Tuning a nanobody against a HEAT repeat protein

The starting design is a nanobody that lies across a mostly helical surface of its target, a HEAT repeat protein from Anaeromyxobacter sp. PSR-1.

Target: MRVAAERRAREAVPALVERLRDPEPEVAHLAVGALGQLRDPRAVGPLIDLSQRGDGGMALALVRIIGDIGGPEAEGYLLTLEAGHPEPRVRAAARDALAELRAREAEAGRVAGK

Starting nanobody: EVQLVESGGGLVQTGDSLRLSCAASGSTDPFYIMAWFRQAPGKQRELVARVTRSGIPSYADFAKVRFTISRDTAKQTVYLQMSSLRPEDTAVYYCAVFTRSDLYWGQGTQVTVSS

Here is the predicted structure of the unmutated complex.
Amino acid sequence: MRVAAERRAREAVPALVERLRDPEPEVAHLAVGALGQLRDPRAVGPLIDLSQRGDGGMALALVRIIGDIGGPEAEGYLLTLEAGHPEPRVRAAARDALAELRAREAEAGRVAGK
Amino acid sequence: EVQLVESGGGLVQTGDSLRLSCAASGSTDPFYIMAWFRQAPGKQRELVARVTRSGIPSYADFAKVRFTISRDTAKQTVYLQMSSLRPEDTAVYYCAVFTRSDLYWGQGTQVTVSS
Repeated sequence: MRVAAERRAREAVPALVERLRDPEPEVAHLAVGALGQLRDPRAVGPLIDLSQRGDGGMALALVRIIGDIGGPEAEGYLLTLEAGHPEPRVRAAARDALAELRAREAEAGRVAGK
Repeated sequence: EVQLVESGGGLVQTGDSLRLSCAASGSTDPFYIMAWFRQAPGKQRELVARVTRSGIPSYADFAKVRFTISRDTAKQTVYLQMSSLRPEDTAVYYCAVFTRSDLYWGQGTQVTVSS
């Protein structure tokens, strides 16, 4: 049951990605949250694009969610934010998210390498 | 091995335009983020602009009005169109690209804006 429900939830990822472009901020916010829960790598690029277009209210949340999903594109984006984002709070959040992402990848590498 | 070739720098006058190019090669993975940084004498290196794989740009405040970043994915090349150049834009401009898990830097191209 859980596996089938998770499969159906991940089938919603393309529709949720489309909602990131919704002009109504609350719709975009809900989509960000749902994509963060699903942790599907397909969302990383669209979430980065949203982070780049948007100002304001979701900046720190997007950094955290992008880092939580992870992968090489997320890592690269977080590195560029840490290196050059004008807001110190965003740089610090990117540094923290990057450290957590790398710790998870190191743990995953140990398990995969047995 | 990732290789970056910057071009387009030079000596120009206040008010002039320049277009910087950086061609990237040597990776089997996509270049996820391409960016321009600059470093003026005695200053820290600072971001000028970055562009995502899908082409969404972001700019430092000083660059928002006068500079445009773009990329050509087929050529793996990133551009910085600089207009209305001012003496404070004098710096070495560095191309930066990201693949898999590392950020690669070009050698830099000098831009000098005389008054």

Numbering is sequential along each chain, and unlabelled residues belong to the nanobody. In CDR1, Y32 rests against target P72 and E73, and I33 against target Y77 and T80. CDR2 hydrogen-bonds to target D49 and Q52, while F98 in CDR3 covers target E75, G76 and L79. Framework residues F37 and L47 meet the target around G84.

All structures and binding outcomes here come from computation, not measurement. Each candidate is built from and compared with the reference, the best design so far.

The predicted binding call for Y32->W is a gain. The tyrosine lay against target P72 and E73, yet the tryptophan keeps no steady contact. The nanobody shifts, and F98 trades target E75 for T80. Any benefit seems indirect, and this candidate becomes the reference.

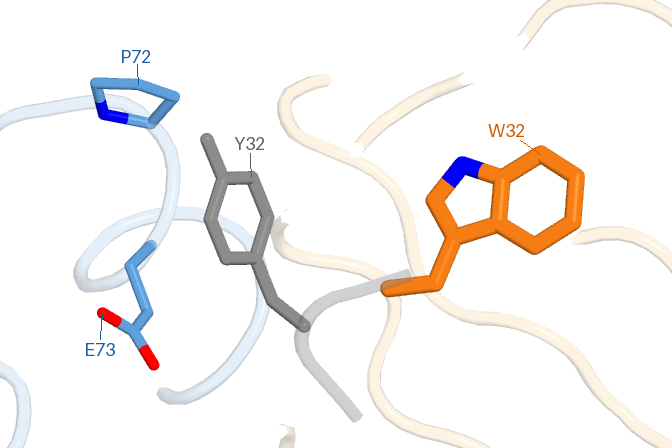
Y32->W near target P72 and E73, with the old side chain gray, the new one orange and target residues blue. These views use one predicted model apiece and draw its polar contacts as dashes; the description keeps to bonds found in a majority of the models.

In silico, R50->D should sharply lower affinity. The CDR2 arginine hydrogen-bonded to target Q52 and touched T80. With a short, oppositely charged aspartate there, no reliable complex emerges, so the cause is uncertain.

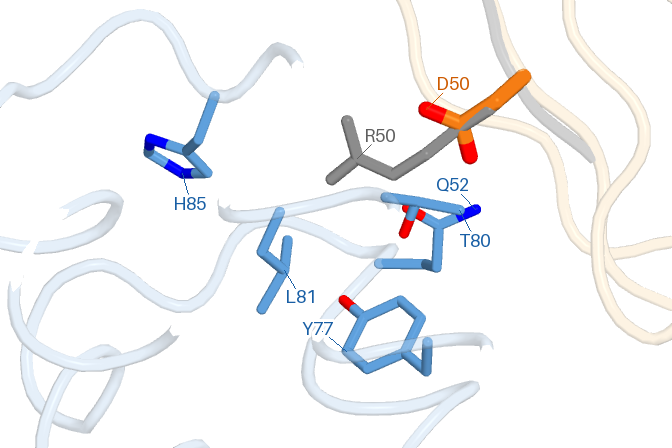
R50->D laid onto the earlier pose, near target Q52, Y77 and T80.

Computed against the reference, I56->Y/S58->D/S101->K is strongly negative for binding. I56 lay along target D49, Q52 and R53, S58 grazed target Q52, and S101 had no stable partner. The candidate finds no convincing placement, and no mutation can be singled out.

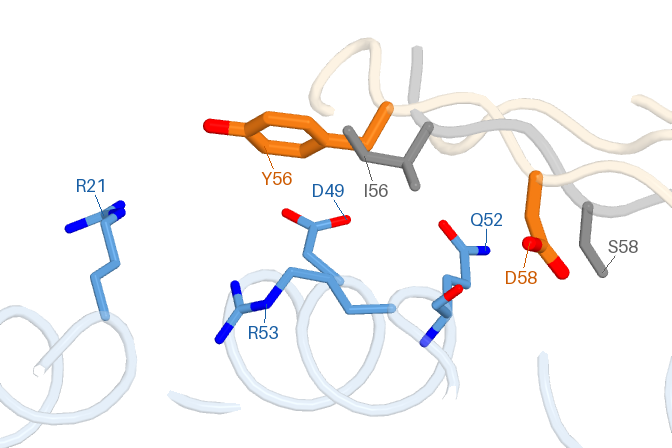
I56->Y/S58->D near target D49, Q52 and R53.

I read the prediction for I33->F/R100->F/S101->L as a large loss. I33 touched target Y77, while R100 only brushed target P72. A phenyl ring might crowd position 33, but without a trustworthy pose that is a guess.

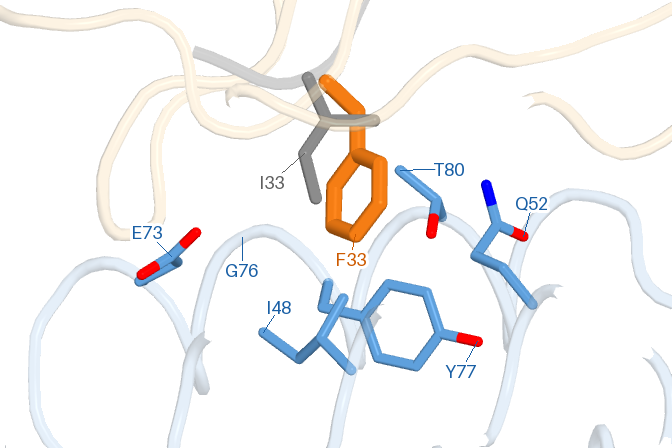
I33->F laid onto the earlier pose, near target G76, Y77 and T80.

For R50->D/T99->V, the modelled call is a large gain. Position 50 leaves target Q52 and T80 for Y77, and the nanobody moves. W32 reaches target P72 and E73 and I33 adds target G76, while T52 releases target D49 and Q52 and R53 loses its salt bridge to target E73.

Since R50->D alone fared badly, T99->V makes the difference in this pairing. Neither threonine nor valine steadily touches the target, so it may act by shaping CDR3. Both mutations enter the reference.

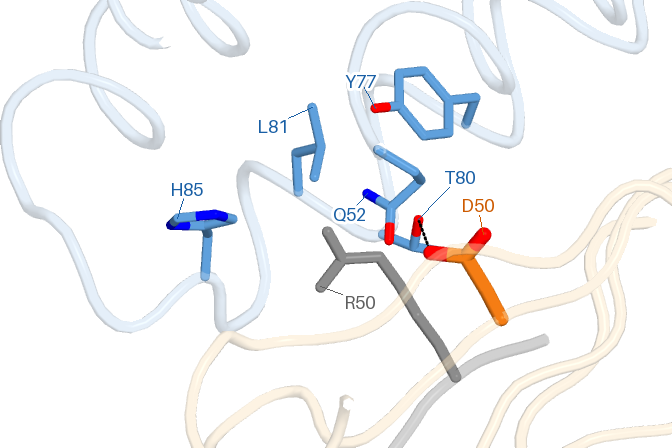
R50->D near target Q52, Y77 and T80.

In silico, I33->Y/D50->V should weaken binding greatly. Y33 keeps target G76 and Y77 and adds I48 and a hydrogen bond to the target's E73 backbone. V50 leaves target Y77 for Q52 and T80. However, F37 and L47 both lose target T80, suggesting that the new contacts cost the framework its fit.

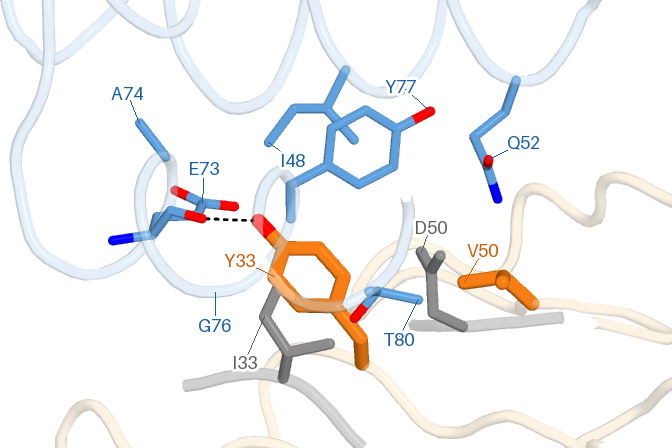
I33->Y/D50->V near target E73, Y77 and T80.

The computed outcome for I56->V/L103->I is strongly negative. The smaller V56 gives up target G45 and I48 for Q52, and I103 loses the leucine's contact with target L79. The pose shifts, T52 returns to target D49, and the framework again leaves target T80. Even conservative swaps can apparently unseat this interface.

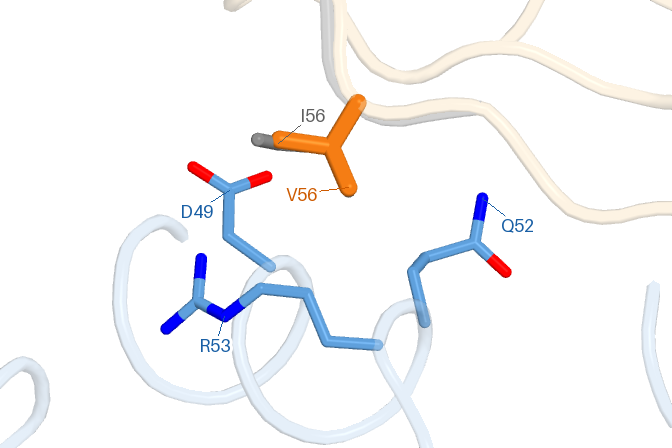
I56->V near target D49 and Q52, with the old binder laid onto the new pose.

As I see it, I33->Q/R53->E/Y59->S is a predicted loss. Q33 and S59 preserve their predecessors' contacts. E53 gains a backbone hydrogen bond with target E73 but brings negative charge close to that glutamate, and W32 loses touch with it. Repulsion is a plausible contributor.

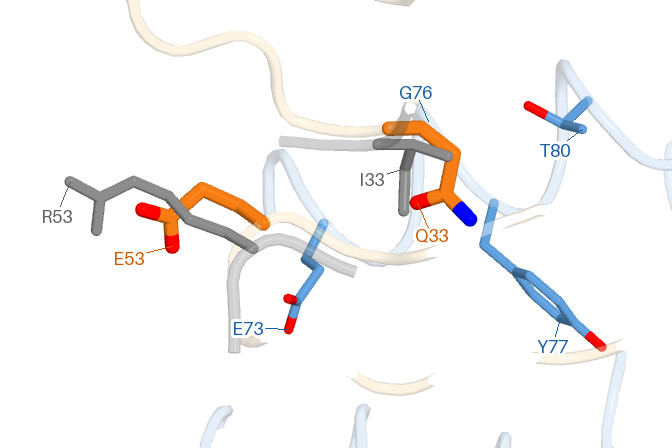
I33->Q/R53->E near target E73, G76 and Y77.

The predicted call for I33->T/F98->M is a heavy loss. T33 loses target G76 and only skims Y77, while M98 exchanges target E75 and L79 for Y77. Glycine leaves the target helix exposed at position 76, and isoleucine and a flat ring probably cover that patch better.

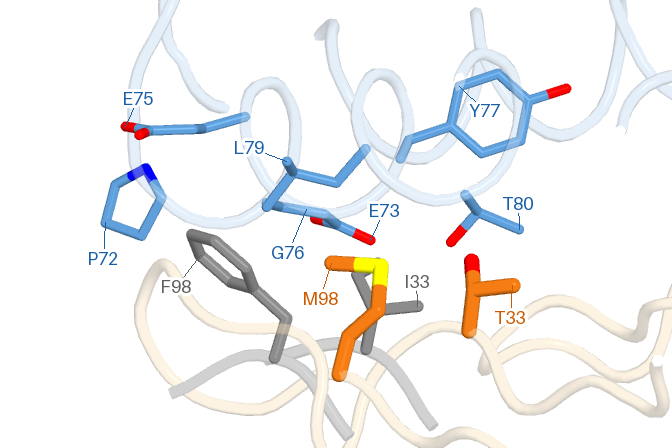
I33->T/F98->M near target G76, Y77 and L79.

In silico, D29->E/D50->R/S58->D should cut affinity substantially. Position 29 stays out of contact. R50 spreads over target Y77, T80 and L81, hydrogen-bonding to T80, while D58 lacks the serine's hydrogen bond to target Q52. I33 loses target Y77 and L47 loses target T80, so the long arginine may be displacing its neighbors.

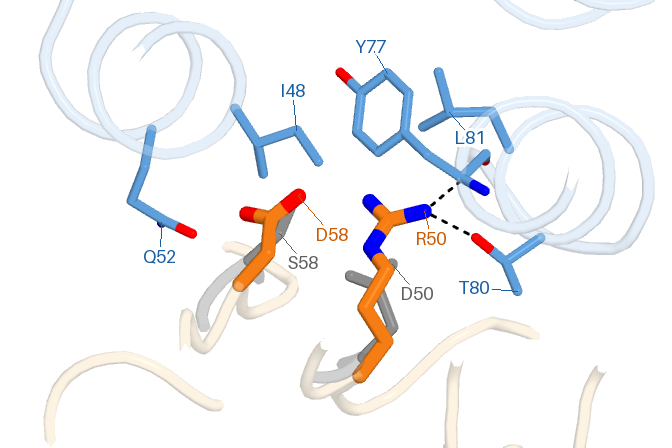
D50->R/S58->D near target Q52, Y77 and T80.

Computed against the reference, I56->Y/S101->K/D102->E is positive for binding. Y56 keeps target G45 and D49 and swaps I48 for P46, a good partner for an aromatic ring. K101 retains a backbone hydrogen bond with target R102 and adds salt bridges to target E75 and E105. E102, like the aspartate, only grazes target L79. Elsewhere, R53 and S54 gain backbone hydrogen bonds with target E73.

Charge pairing is an attractive explanation, though no mutation is isolated. Y56 and K101 fared badly earlier, alongside D58 in another background, so context matters. All three mutations join the reference.

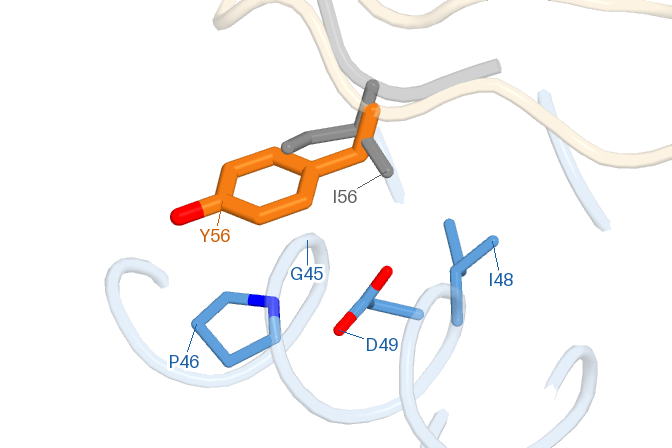
I56->Y near target G45, P46 and D49.

I take T52->K to be a predicted loss. The lysine keeps the threonine's contact with target E73 and reaches I48, but forms no salt bridge. D50 loses target Y77 and T80, and L47 loses target L81, suggesting that the extra length disturbs nearby packing.

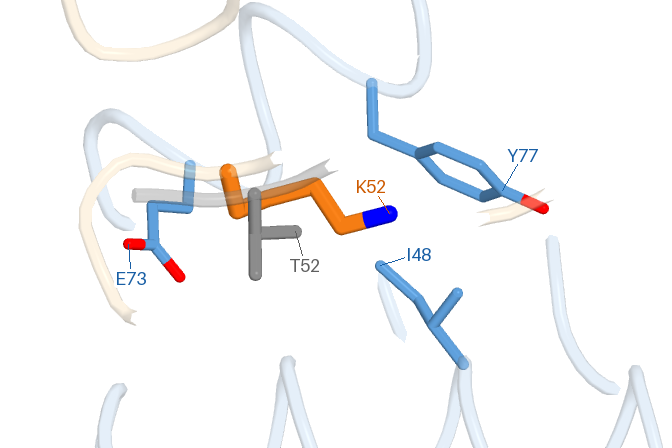
T52->K near target I48, E73 and Y77.

The modelled call for S54->G/Y56->M/F98->W is a loss. G54 forfeits the serine's hydrogen bonds to target E73, and M56 trades target P46 for I48. W98 keeps the phenylalanine's contacts and adds a hydrogen bond to the target's P72 backbone, which apparently cannot offset the other changes.

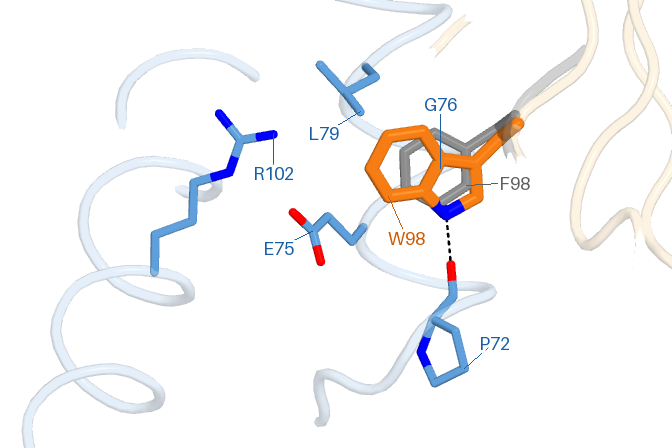
F98->W near target P72, E75, G76 and L79.

In silico, Y59->F/L103->S should markedly reduce affinity. F59 loses the backbone hydrogen bond with target Q52, and the small, polar S103 no longer reaches target L79. The nanobody shifts, taking L47 off target T80 and L81.

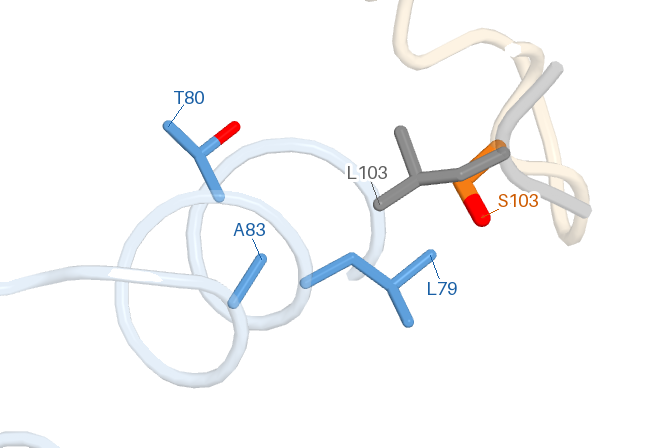
L103->S near target L79, T80 and A83.

The computed outcome for Y59->R/L103->T is essentially flat. R59 preserves the backbone bond with target Q52, while T103 just brushes target L79. Leucine at 103 thus seems dispensable here, and keeping the backbone bond at 59 may matter more. The reference stands.

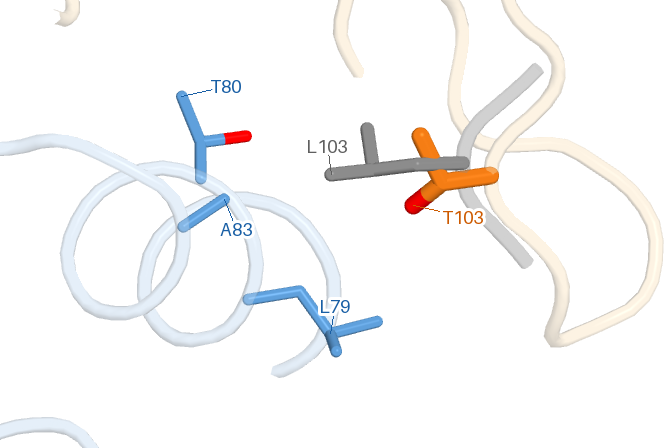
L103->T near target L79, T80 and A83.

To my eye, D50->R/S54->G/S58->D is a predicted loss. R50 touches target Y77 and T80 as the aspartate did, G54 retains only the backbone bond with target E73, and D58 still bonds to target Q52. As with the earlier R50/D58 pairing, I33 comes off target Y77 and L47 off target T80.

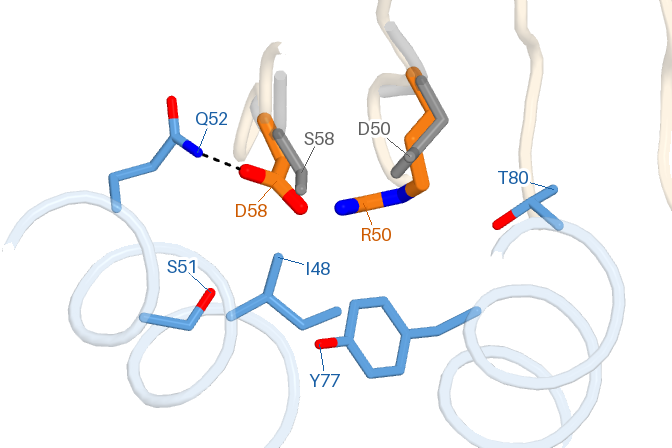
D50->R/S58->D near target I48, Q52, Y77 and T80.

The best design overall carries Y32->W/R50->D/I56->Y/T99->V/S101->K/D102->E. Its interface is modelled with confidence, and it is predicted to bind far better than the start.

Final nanobody: EVQLVESGGGLVQTGDSLRLSCAASGSTDPFWIMAWFRQAPGKQRELVADVTRSGYPSYADFAKVRFTISRDTAKQTVYLQMSSLRPEDTAVYYCAVFVRKELYWGQGTQVTVSS

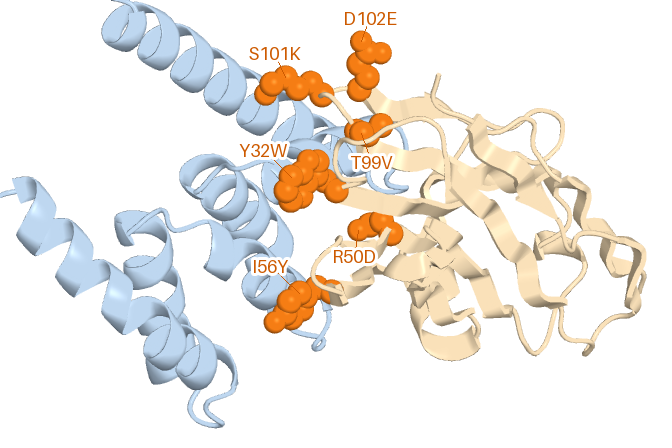
The final complex, with the target pale blue, the nanobody pale orange and side chains that differ from the start as orange spheres.

For this target, the predictions favor nonpolar cover along the central helix: I33 over target G76 and Y77, an aromatic ring at 98 over target G76 and L79, and F37 and L47 against target T80 through G84. Tryptophan suits position 32, by target P72 and E73. Short side chains suit 50 and 52, with D50 favored only alongside V99.

Around that core, they favor serines at 54 and 58 bonding to target E73 and Q52, and a backbone bond from 59 to target Q52. Tyrosine at 56 by target P46 and lysine at 101 by target E75 and E105 are supported as a set with E102.

They disfavor lysine at 52 and, on evidence from combined mutations, replacing I33 or placing acids at 53 or 58. The most frequent warning sign is L47 lifting away from target T80 or L81, even when new hydrogen bonds appear elsewhere.